The target is a cupin from Streptomyces, or possibly one domain of it, and the binder is a 69-residue minibinder.

Target sequence: MQTSDNGARHLEELALFLSVHWDRGPGILWPDQDHPACRANATEVDLAVLGAELSAVLGAVVRVTRGVPDAPGQVRGGPDSARTLVRQVSRGGGWTLGPGTGSVPAEPFHCRLRAGELLYVPPGRAWTAELSAAARYLLIRVESAG

Starting binder sequence: MPKRKRLKLIVLNEGFTDEEVLEAIRFLEAQLEDPGEDPEEAIREKLEEVRRAKRHGVGVVKIVEVEED

Predicted complex (target, then binder):
Amino acid sequence: MQTSDNGARHLEELALFLSVHWDRGPGILWPDQDHPACRANATEVDLAVLGAELSAVLGAVVRVTRGVPDAPGQVRGGPDSARTLVRQVSRGGGWTLGPGTGSVPAEPFHCRLRAGELLYVPPGRAWTAELSAAARYLLIRVESAG
Amino acid sequence: MPKRKRLKLIVLNEGFTDEEVLEAIRFLEAQLEDPGEDPEEAIREKLEEVRRAKRHGVGVVKIVEVEED
């Protein structure tokens, strides 16, 4: 039987993706699996469960929150010291990742995330997005292990 | 169970030809419930995004489940 816990497999996807990019640089993940917290109808409990599960796997403090646009259709985030996964939950969105401190090239990186795709933002990078009013996204923030 | 499965990380913008990347993009586009007005243009746009990501040092990653012998 091929039945599996898609949530558990998605946790493995996230952990593997983070392990590769942790000290390397930004990345975009096209996931194979899904987790209840990543669905449009996720509850606050679902988000807290994902955070706790990922914390256990990573050995780090993980907080999962719904993204809240700064203004209609406009998102701003960072720079800060946390490692952030941005998960596009519904619709598509245009995302822009600013250059790192002292990085070359100094140009921003533009991408479009489709529902289900994730952008990893390393510490010290800013990001922005242009989203439709119906679009939803998650912020998955990872602090250093204690 | 005679076989077990593992996850394999594939960095699409490293070590793959454009045709291999297009095949991965086409597979993902075929899974969309709403492919939009022009799916071939969307595929081309996604390929350009993968190229742009490479220039900016941004990995584009797909993780797949594979069986071990």

The site centres on an exposed target strand running from G27 to W30. On one side lies a helix presenting R9, E12, E13, L16, F17, V20 and H21; on the other are F109, C111 and the charged residues R112, R114 and E117. The binder pairs its second strand with the exposed one, lays its first strand against the target helix, and brings its own helices around W30 and toward F109. Every structure and binding outcome here is a prediction, with no affinity measurement behind it.

## Step 1: I43A and K46E

Both mutations fall in the binder's second helix. I43 has no steady target contact, while K46 rests on the target's W30 and forms a salt bridge with E117, close to the like charge of R114. Predicted binding is reduced, and the starting design remains the current lead. E46 pairs with target R112 but gives up W30 and E117, and the backbone hydrogen bond from binder G59 to target P26 disappears. That exchange may be unfavorable, though I43A could also loosen the binder's own packing.

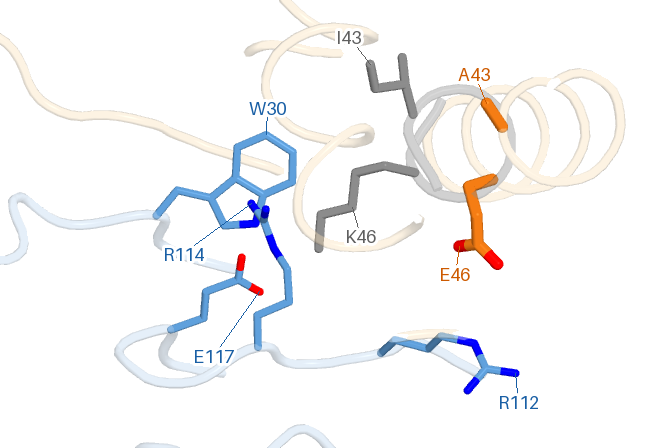
K46E and I43A near target W30, R112, R114 and E117, with old side chains gray, new ones orange and target residues blue. Only one of the repeated predictions is pictured each time, with dashes for its possible hydrogen bonds; the description keeps to bonds found in a majority of the models.

## Step 2: R6K and A53V

R6, on the binder's first strand, only grazes target R9; A53, on the second helix, sits against target F109. The pair is expected to hurt badly and is dropped. The model finds no convincing placement for the binder. A branched valine may crowd F109 and is awkward in a helix, but its effect cannot be separated from that of R6K.

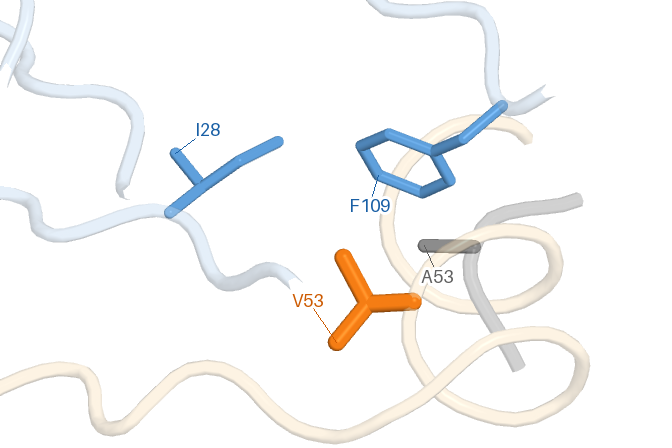
A53V beside target I28 and F109.

## Step 3: G59S

G59 opens the binder's second strand, making backbone hydrogen bonds with target P26 and I28. With serine here, the design is far more likely to bind, by the model, and becomes the current lead. S59 keeps the backbone pairing and adds a hydrogen bond to target H21, while binder E14 loses its salt bridge to target R24. The new bond may contribute, and serine, being less flexible than glycine, probably also steadies the strand in its pairing conformation.

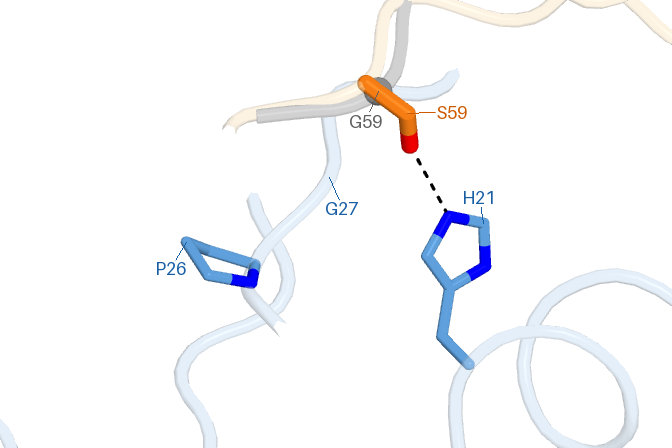
G59S with target H21, P26 and G27.

## Step 4: K46D, V61S and E65W

Binder K46 now engages target W30, E117 and the backbone of R112. On the second strand, V61 covers target F17 and L29 while pairing with the I28 and W30 backbone, and E65 forms a salt bridge with target R9. Together the mutations are predicted to be very damaging, so the lead stands. No reliable complex emerges. Altering several parts of the interface at once may be too much, but no single culprit can be named.

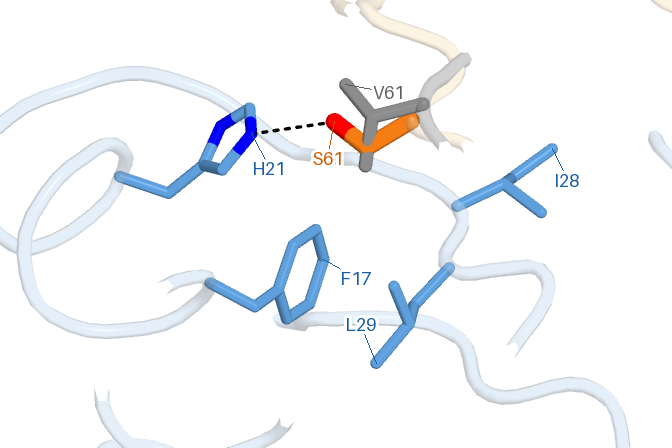
V61S among target F17, H21, I28 and L29.

## Step 5: L32I

L32, in the loop after the binder's first helix, leans on target R114. Predicted binding is essentially unchanged, and leucine stays. Isoleucine makes the same contact, as one might expect of a similar hydrocarbon. Nearby, binder D34 gains a salt bridge with target R112 as binder E29 loses its bridge to R114, perhaps an even trade.

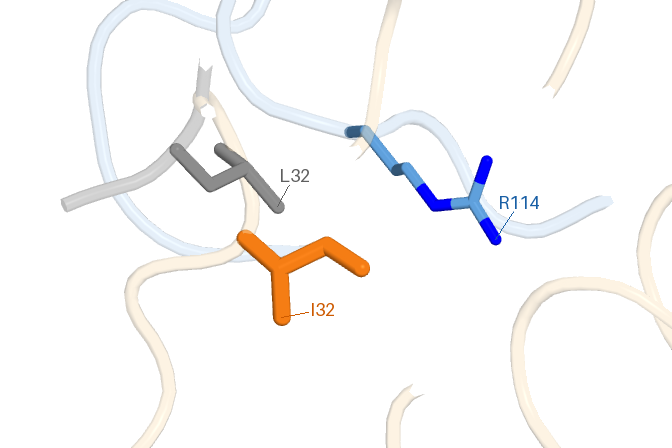
L32I beside target R114, with the old binder laid onto the new pose.

## Step 6: G36E

G36 lies in the same binder loop and has no lasting contact with the target. The mutation is expected to reduce affinity and is not kept. Glutamate finds no steady partner either, so the contacts do not explain the result. The loop may need a backbone conformation that comes easily only to glycine.

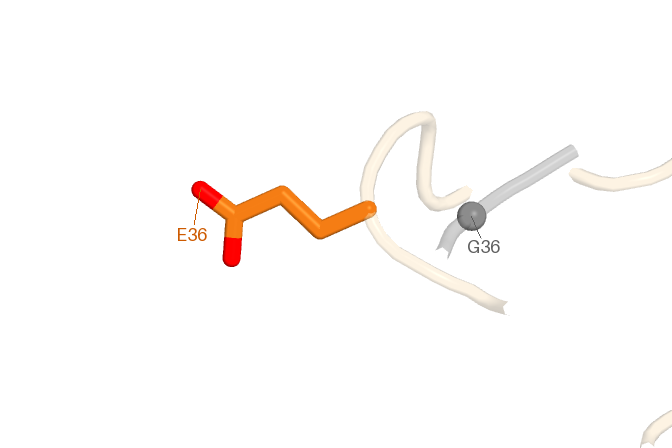
G36E, with no target residue close enough to be drawn.

## Step 7: E49Q, V61S and E65W

E49, on the binder's second helix, touches target C111 and hydrogen-bonds to the R112 backbone. Binder V61 again starts on target F17 and L29, and binder E65 on target R9. The combination is predicted to be tolerated, with no real gain, and the lead is unchanged.

Q49 contacts target I28 and C111 but lacks the R112 bond. S61 keeps the strand pairing and F17, and exchanges L29 for a hydrogen bond to H21. W65 spreads over target R9, E12, E13 and D32, hydrogen-bonding to E13. Gains and losses may cancel. Since V61S and E65W are accommodated here, step 4's collapse seems to involve K46D or the absence of E49Q.

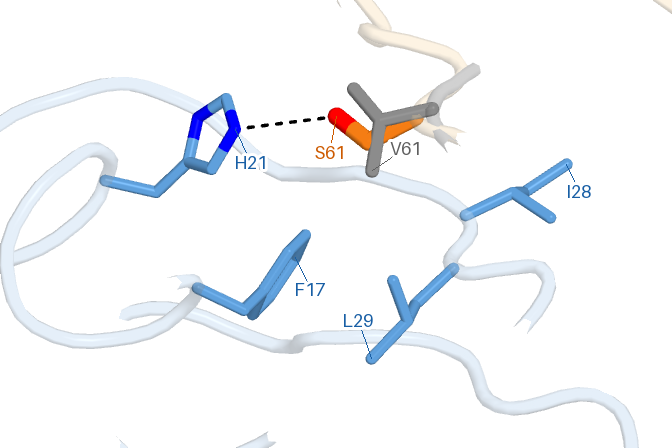
V61S with target F17, H21, I28 and L29 around it.

## Step 8: L32T and R52K

Binder L32 lies against target R114, and R52, on the second helix, hydrogen-bonds to the backbone of target H110. This variant is less likely to bind, by the model, and is set aside. K52 preserves the H110 bond and touches F109, whereas T32 scarcely reaches R114. Given that isoleucine is tolerated, the shorter, more polar threonine is a plausible cause, though R52K may share the responsibility.

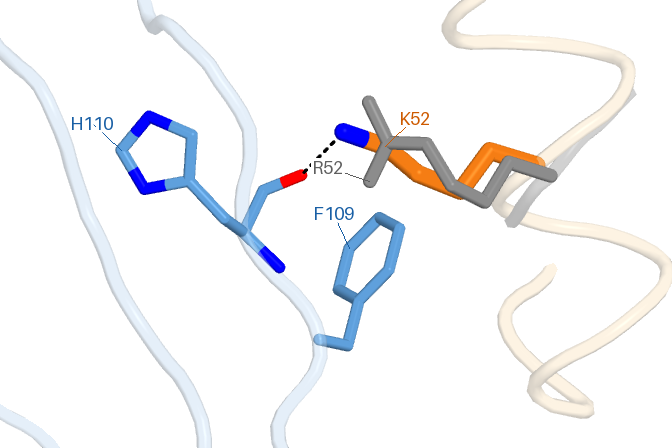
R52K next to target F109 and H110.

## Step 9: L7I and K46T

L7, on the binder's first strand, contacts target E12 and E13, while binder K46 reaches target W30, R112 and E117. Predicted binding is sharply reduced, leaving the lead in place. The model cannot dock this variant with confidence. Threonine lacks lysine's reach and charge and suits a helix poorly, but the changed branching at binder position 7 could matter too.

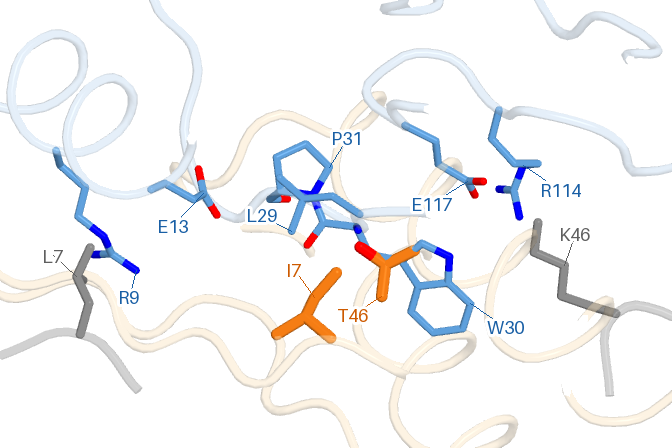
K46T and L7I with target R9, E13, L29, W30, P31, R114 and E117, the variant laid onto the earlier design's pose.

## Step 10: K62P

K62 sits midway along the binder's pairing strand and just brushes target L29 and W30. Proline is expected to hurt, and lysine is retained. P62 does contact W30, and binder I63 gains a backbone hydrogen bond to it. However, binder I25 leaves W30, L32 leaves R114 and K46 loses the R112 backbone. Proline has no amide hydrogen and fits poorly within a sheet, so it may distort the fold enough to shift those contacts.

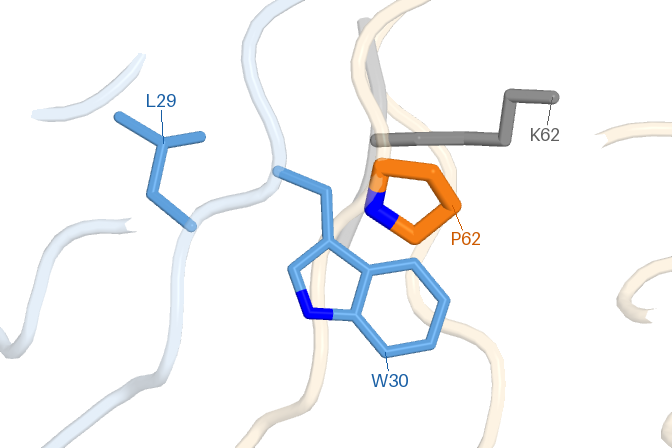
K62P beside target L29 and W30.

## Step 11: L32W, A53V and G57F

Binder L32 rests on target R114 and binder A53 on target F109; G57, in the turn before the second strand, lightly touches target G25 and P26. These larger side chains are predicted to be severely damaging and are discarded. No dependable binding pose is found. A53V is shared with step 2, which ends the same way and so adds to the suspicion, but a bulky tryptophan or the loss of a turn glycine could also be responsible.

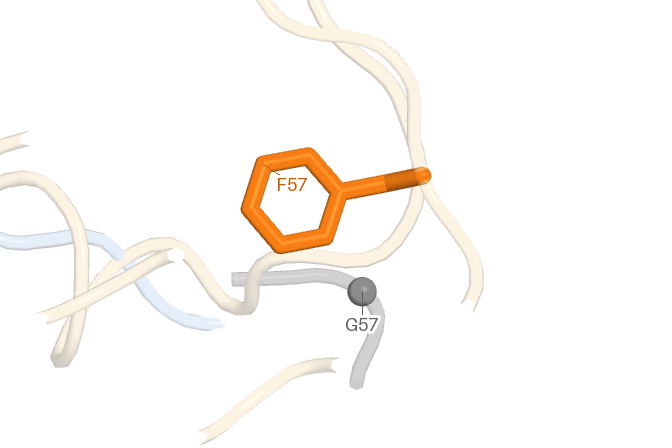
G57F in the variant laid onto the earlier design's pose, with no target residue near enough to be drawn.

## Step 12: V60T and I63Y

Both positions belong to the binder's second strand. V60 lies on target W30, and I63 nestles among target E13, L16, F17 and L29. The design becomes much less likely to bind, by the model, and the lead holds. T60 still meets W30, while Y63 keeps E13, L16 and L29 and hydrogen-bonds to the F17 backbone. So little is lost that the contacts hardly explain the drop. Burying hydroxyl groups, or fitting a ring where isoleucine sat, may be costly.

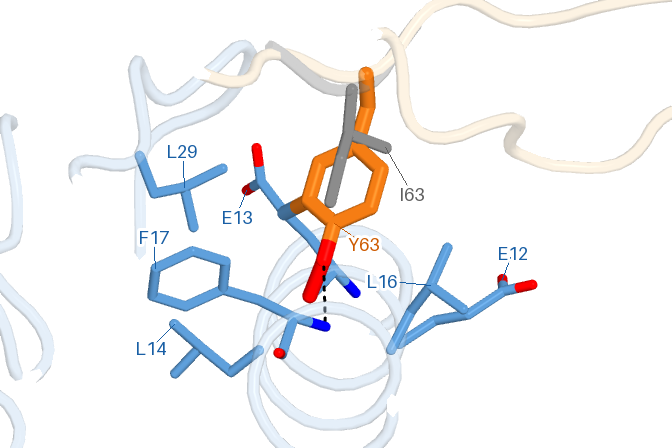
I63Y among target E12, E13, L14, L16, F17 and L29.

## Step 13: A24L, K46D and E49Q

A24, on the binder's first helix, makes glancing contact with target W30. Binder K46 engages target W30, R112 and E117, and binder E49 meets target C111 and the R112 backbone. The set is expected to reduce affinity greatly and goes no further.

L24 has no steady target contact. D46 stays on W30 and pairs with R114, and Q49 touches target I28 while keeping the R112 bond. Meanwhile binder I25, L32 and V58 lose target W30, R114 and I28, respectively. Leucine may displace the first helix, although K46D remains a candidate as well.

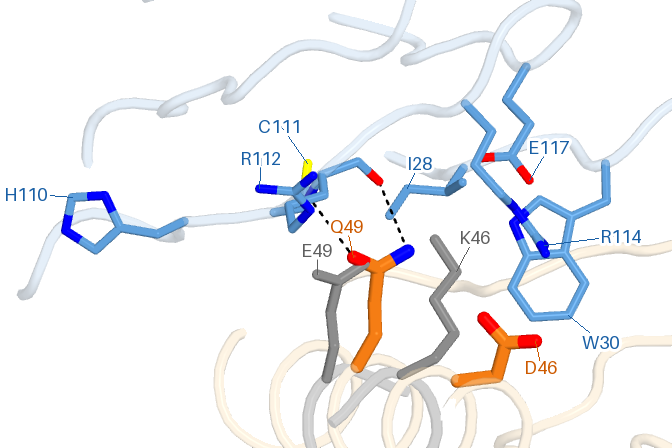
E49Q and K46D near target I28, W30, H110, C111, R112, R114 and E117.

## Step 14: L28H, E49Q and E65W

L28, on the binder's first helix, sits against target W30. Binder E49 contacts target C111 and the R112 backbone, and binder E65 pairs with target R9. Predicted binding is improved, and all three mutations enter the current lead.

H28 keeps W30 and adds a hydrogen bond to target E117, which suits a ring that is both aromatic and polar. Q49 retains the old contacts, adds target I28 and removes a negative charge near E117. W65 again covers target R9, E12, E13 and D32, with a hydrogen bond to E13. Relative to step 7, the advantage could come from adding H28, keeping V61, or both.

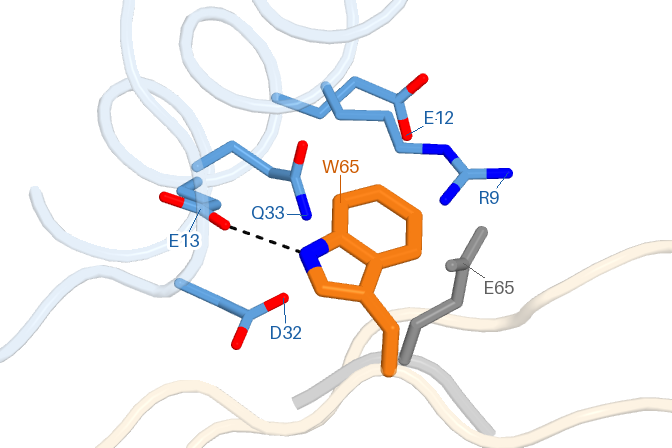
E65W against target R9, E12, E13, D32 and Q33.

## Step 15: K46D and V61A

In this lead, binder K46 touches target W30 and pairs with E117, but sits near the like charge of R114. Binder V61 still covers target F17 and L29. The model predicts about the same binding, so neither mutation is adopted.

D46 keeps W30 and forms salt bridges with target R112 and R114. A61 loses L29 but retains F17 and the backbone pairing. Aspartate is therefore not ruled out at position 46. With H28 now bonding to E117 and the neighboring E49 neutralized, an acid may be easier to accommodate.

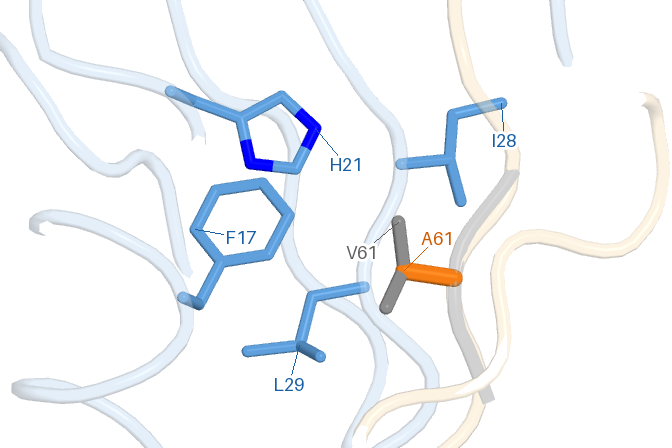
V61A with target F17, H21, I28 and L29.

## Step 16: I25P, G36W and V58A

I25, in the binder's first helix, contacts target W30. In the binder's loops, G36 skims target R114 and V58 lies over target P26, G27 and F109. The mutations are expected to hurt a great deal, and none is kept. The binder no longer takes up a trustworthy pose. Each is a plausible cause: proline can break the helix, tryptophan replaces a glycine that already seems sensitive, and alanine covers less surface than valine.

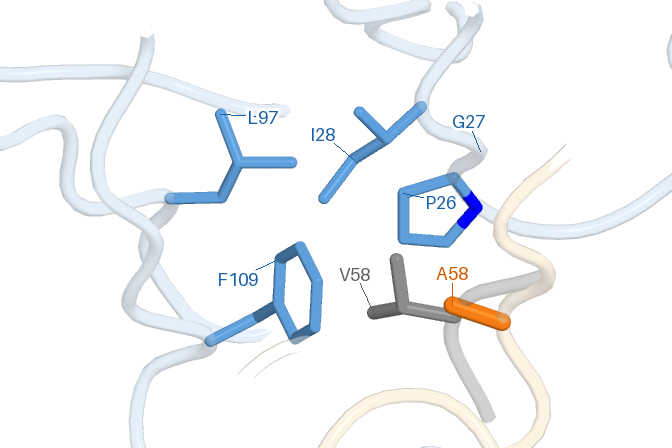
V58A near target P26, G27, I28, L97 and F109.

## Step 17: Q31M and R55Q

Q31, on the binder's first helix, hydrogen-bonds to target D32, and R55, on the second, only fringes target V104 and P105. Both are predicted to be tolerated together, without benefit, so the lead carries on as before. M31 has no steady contact and Q55 remains marginal. Binder R52 also loses target F109, and S59 its bond to target H21, suggesting that these contacts are dispensable here.

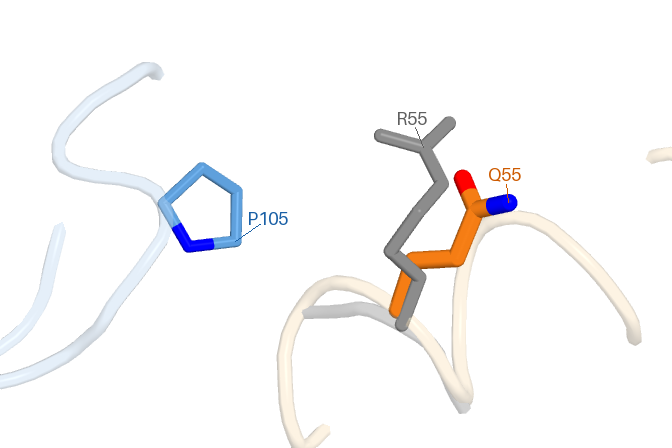
R55Q beside target P105.

## Step 18: L7P and F27Y

Binder L7 now contacts target E12, E13 and L16, whereas F27, on the first helix, has no steady target contact. The pair is expected to enhance affinity and becomes part of the current lead.

P7 keeps E12 and L16, and Y27 still has no steady partner on the target. Binder L9 gains target F17 and W65 gains target Q33, while S59 loses its H21 bond. Proline may seat the first strand more snugly, though a contribution from Y27 cannot be excluded. Serine's large benefit in step 3 may owe more to strand conformation than to H21.

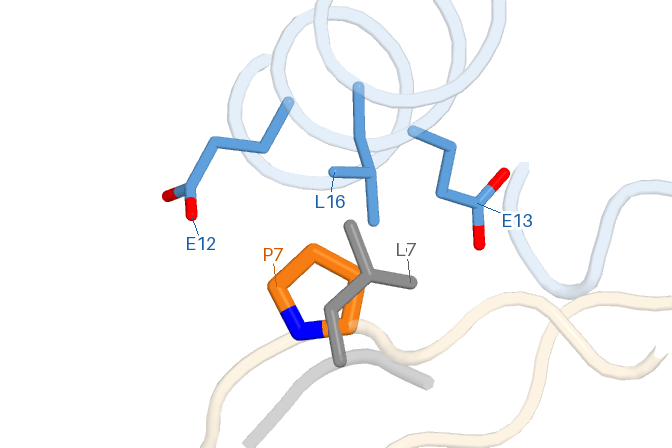
L7P against target E12, E13 and L16.

## Step 19: K8Q, L12F and I25R

K8, on the binder's first strand, hardly touches target L16. Binder L12, in the following loop, and I25, on the first helix, both flank target W30. By the model, this variant is far less likely to bind, and it is not taken up.

Q8 remains peripheral and F12 stays on W30, but R25 has no steady target contact. Binder Y27 moves onto W30, and target R114 exchanges binder E29, L32 and D34 for E37 and E45. The rearrangement suggests that a charge at position 25, extra bulk at position 12, or both, disturb the packing around the tryptophan.

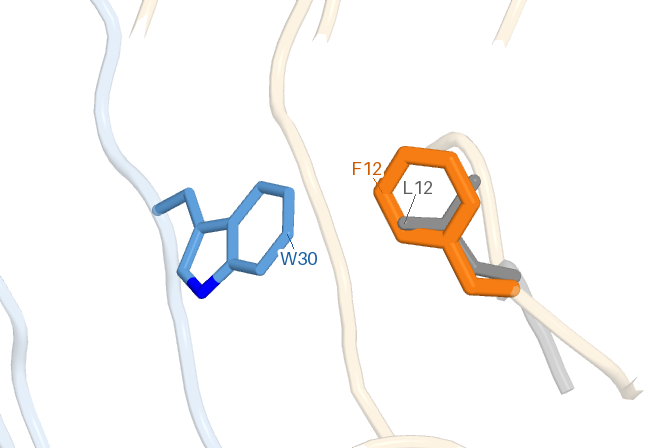
L12F beside target W30.

## What this target wants

The best design is the lead from step 18, carrying L7P, F27Y, L28H, E49Q, G59S and E65W. Its predicted binding is greatly improved over the start, and its interface is modelled with confidence.

Final binder sequence: MPKRKRPKLIVLNEGFTDEEVLEAIRYHEAQLEDPGEDPEEAIREKLEQVRRAKRHGVSVVKIVWVEED

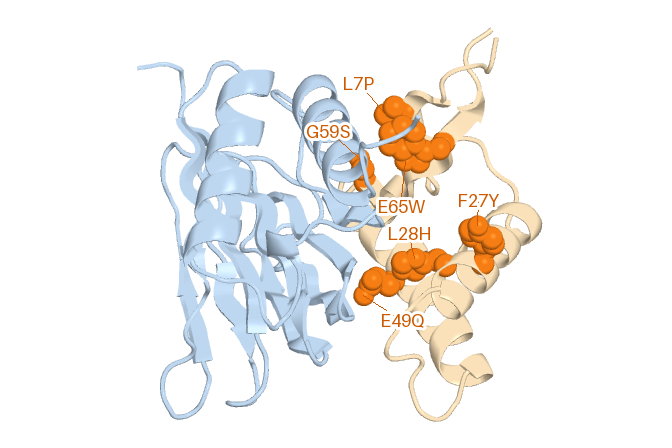
The whole final complex, with the target pale blue, the binder pale orange and side chains that differ from the start shown as orange spheres.

The predictions favor a binder whose residues 59 to 63 pair with the target's backbone from P26 to W30. Serine rather than glycine at 59 is the clearest single gain. The strand works with aliphatic side chains at 60, 61 and 63, although smaller residues at 61 are tolerated in some combinations.

Around target W30, the favored design has nonpolar binder residues L12, I25 and V60, with H28 at the rim reaching target E117. Against the target helix it places P7, L9 and a broad aromatic at 65. By target F109 it keeps a small A53 beside R52, H56 and V58, with neutral Q49 at target C111 and R112. Lysine is the safest choice at binder position 46, where the effect of an acid appears to depend on its neighbors, and leucine or isoleucine at 32 suits target R114.

The predictions argue against proline at binder position 62 and against replacing G36. With less certainty, because these mutations never come alone, they also disfavor valine at 53, proline or arginine at 25, and the pairing of threonine at 60 with tyrosine at 63.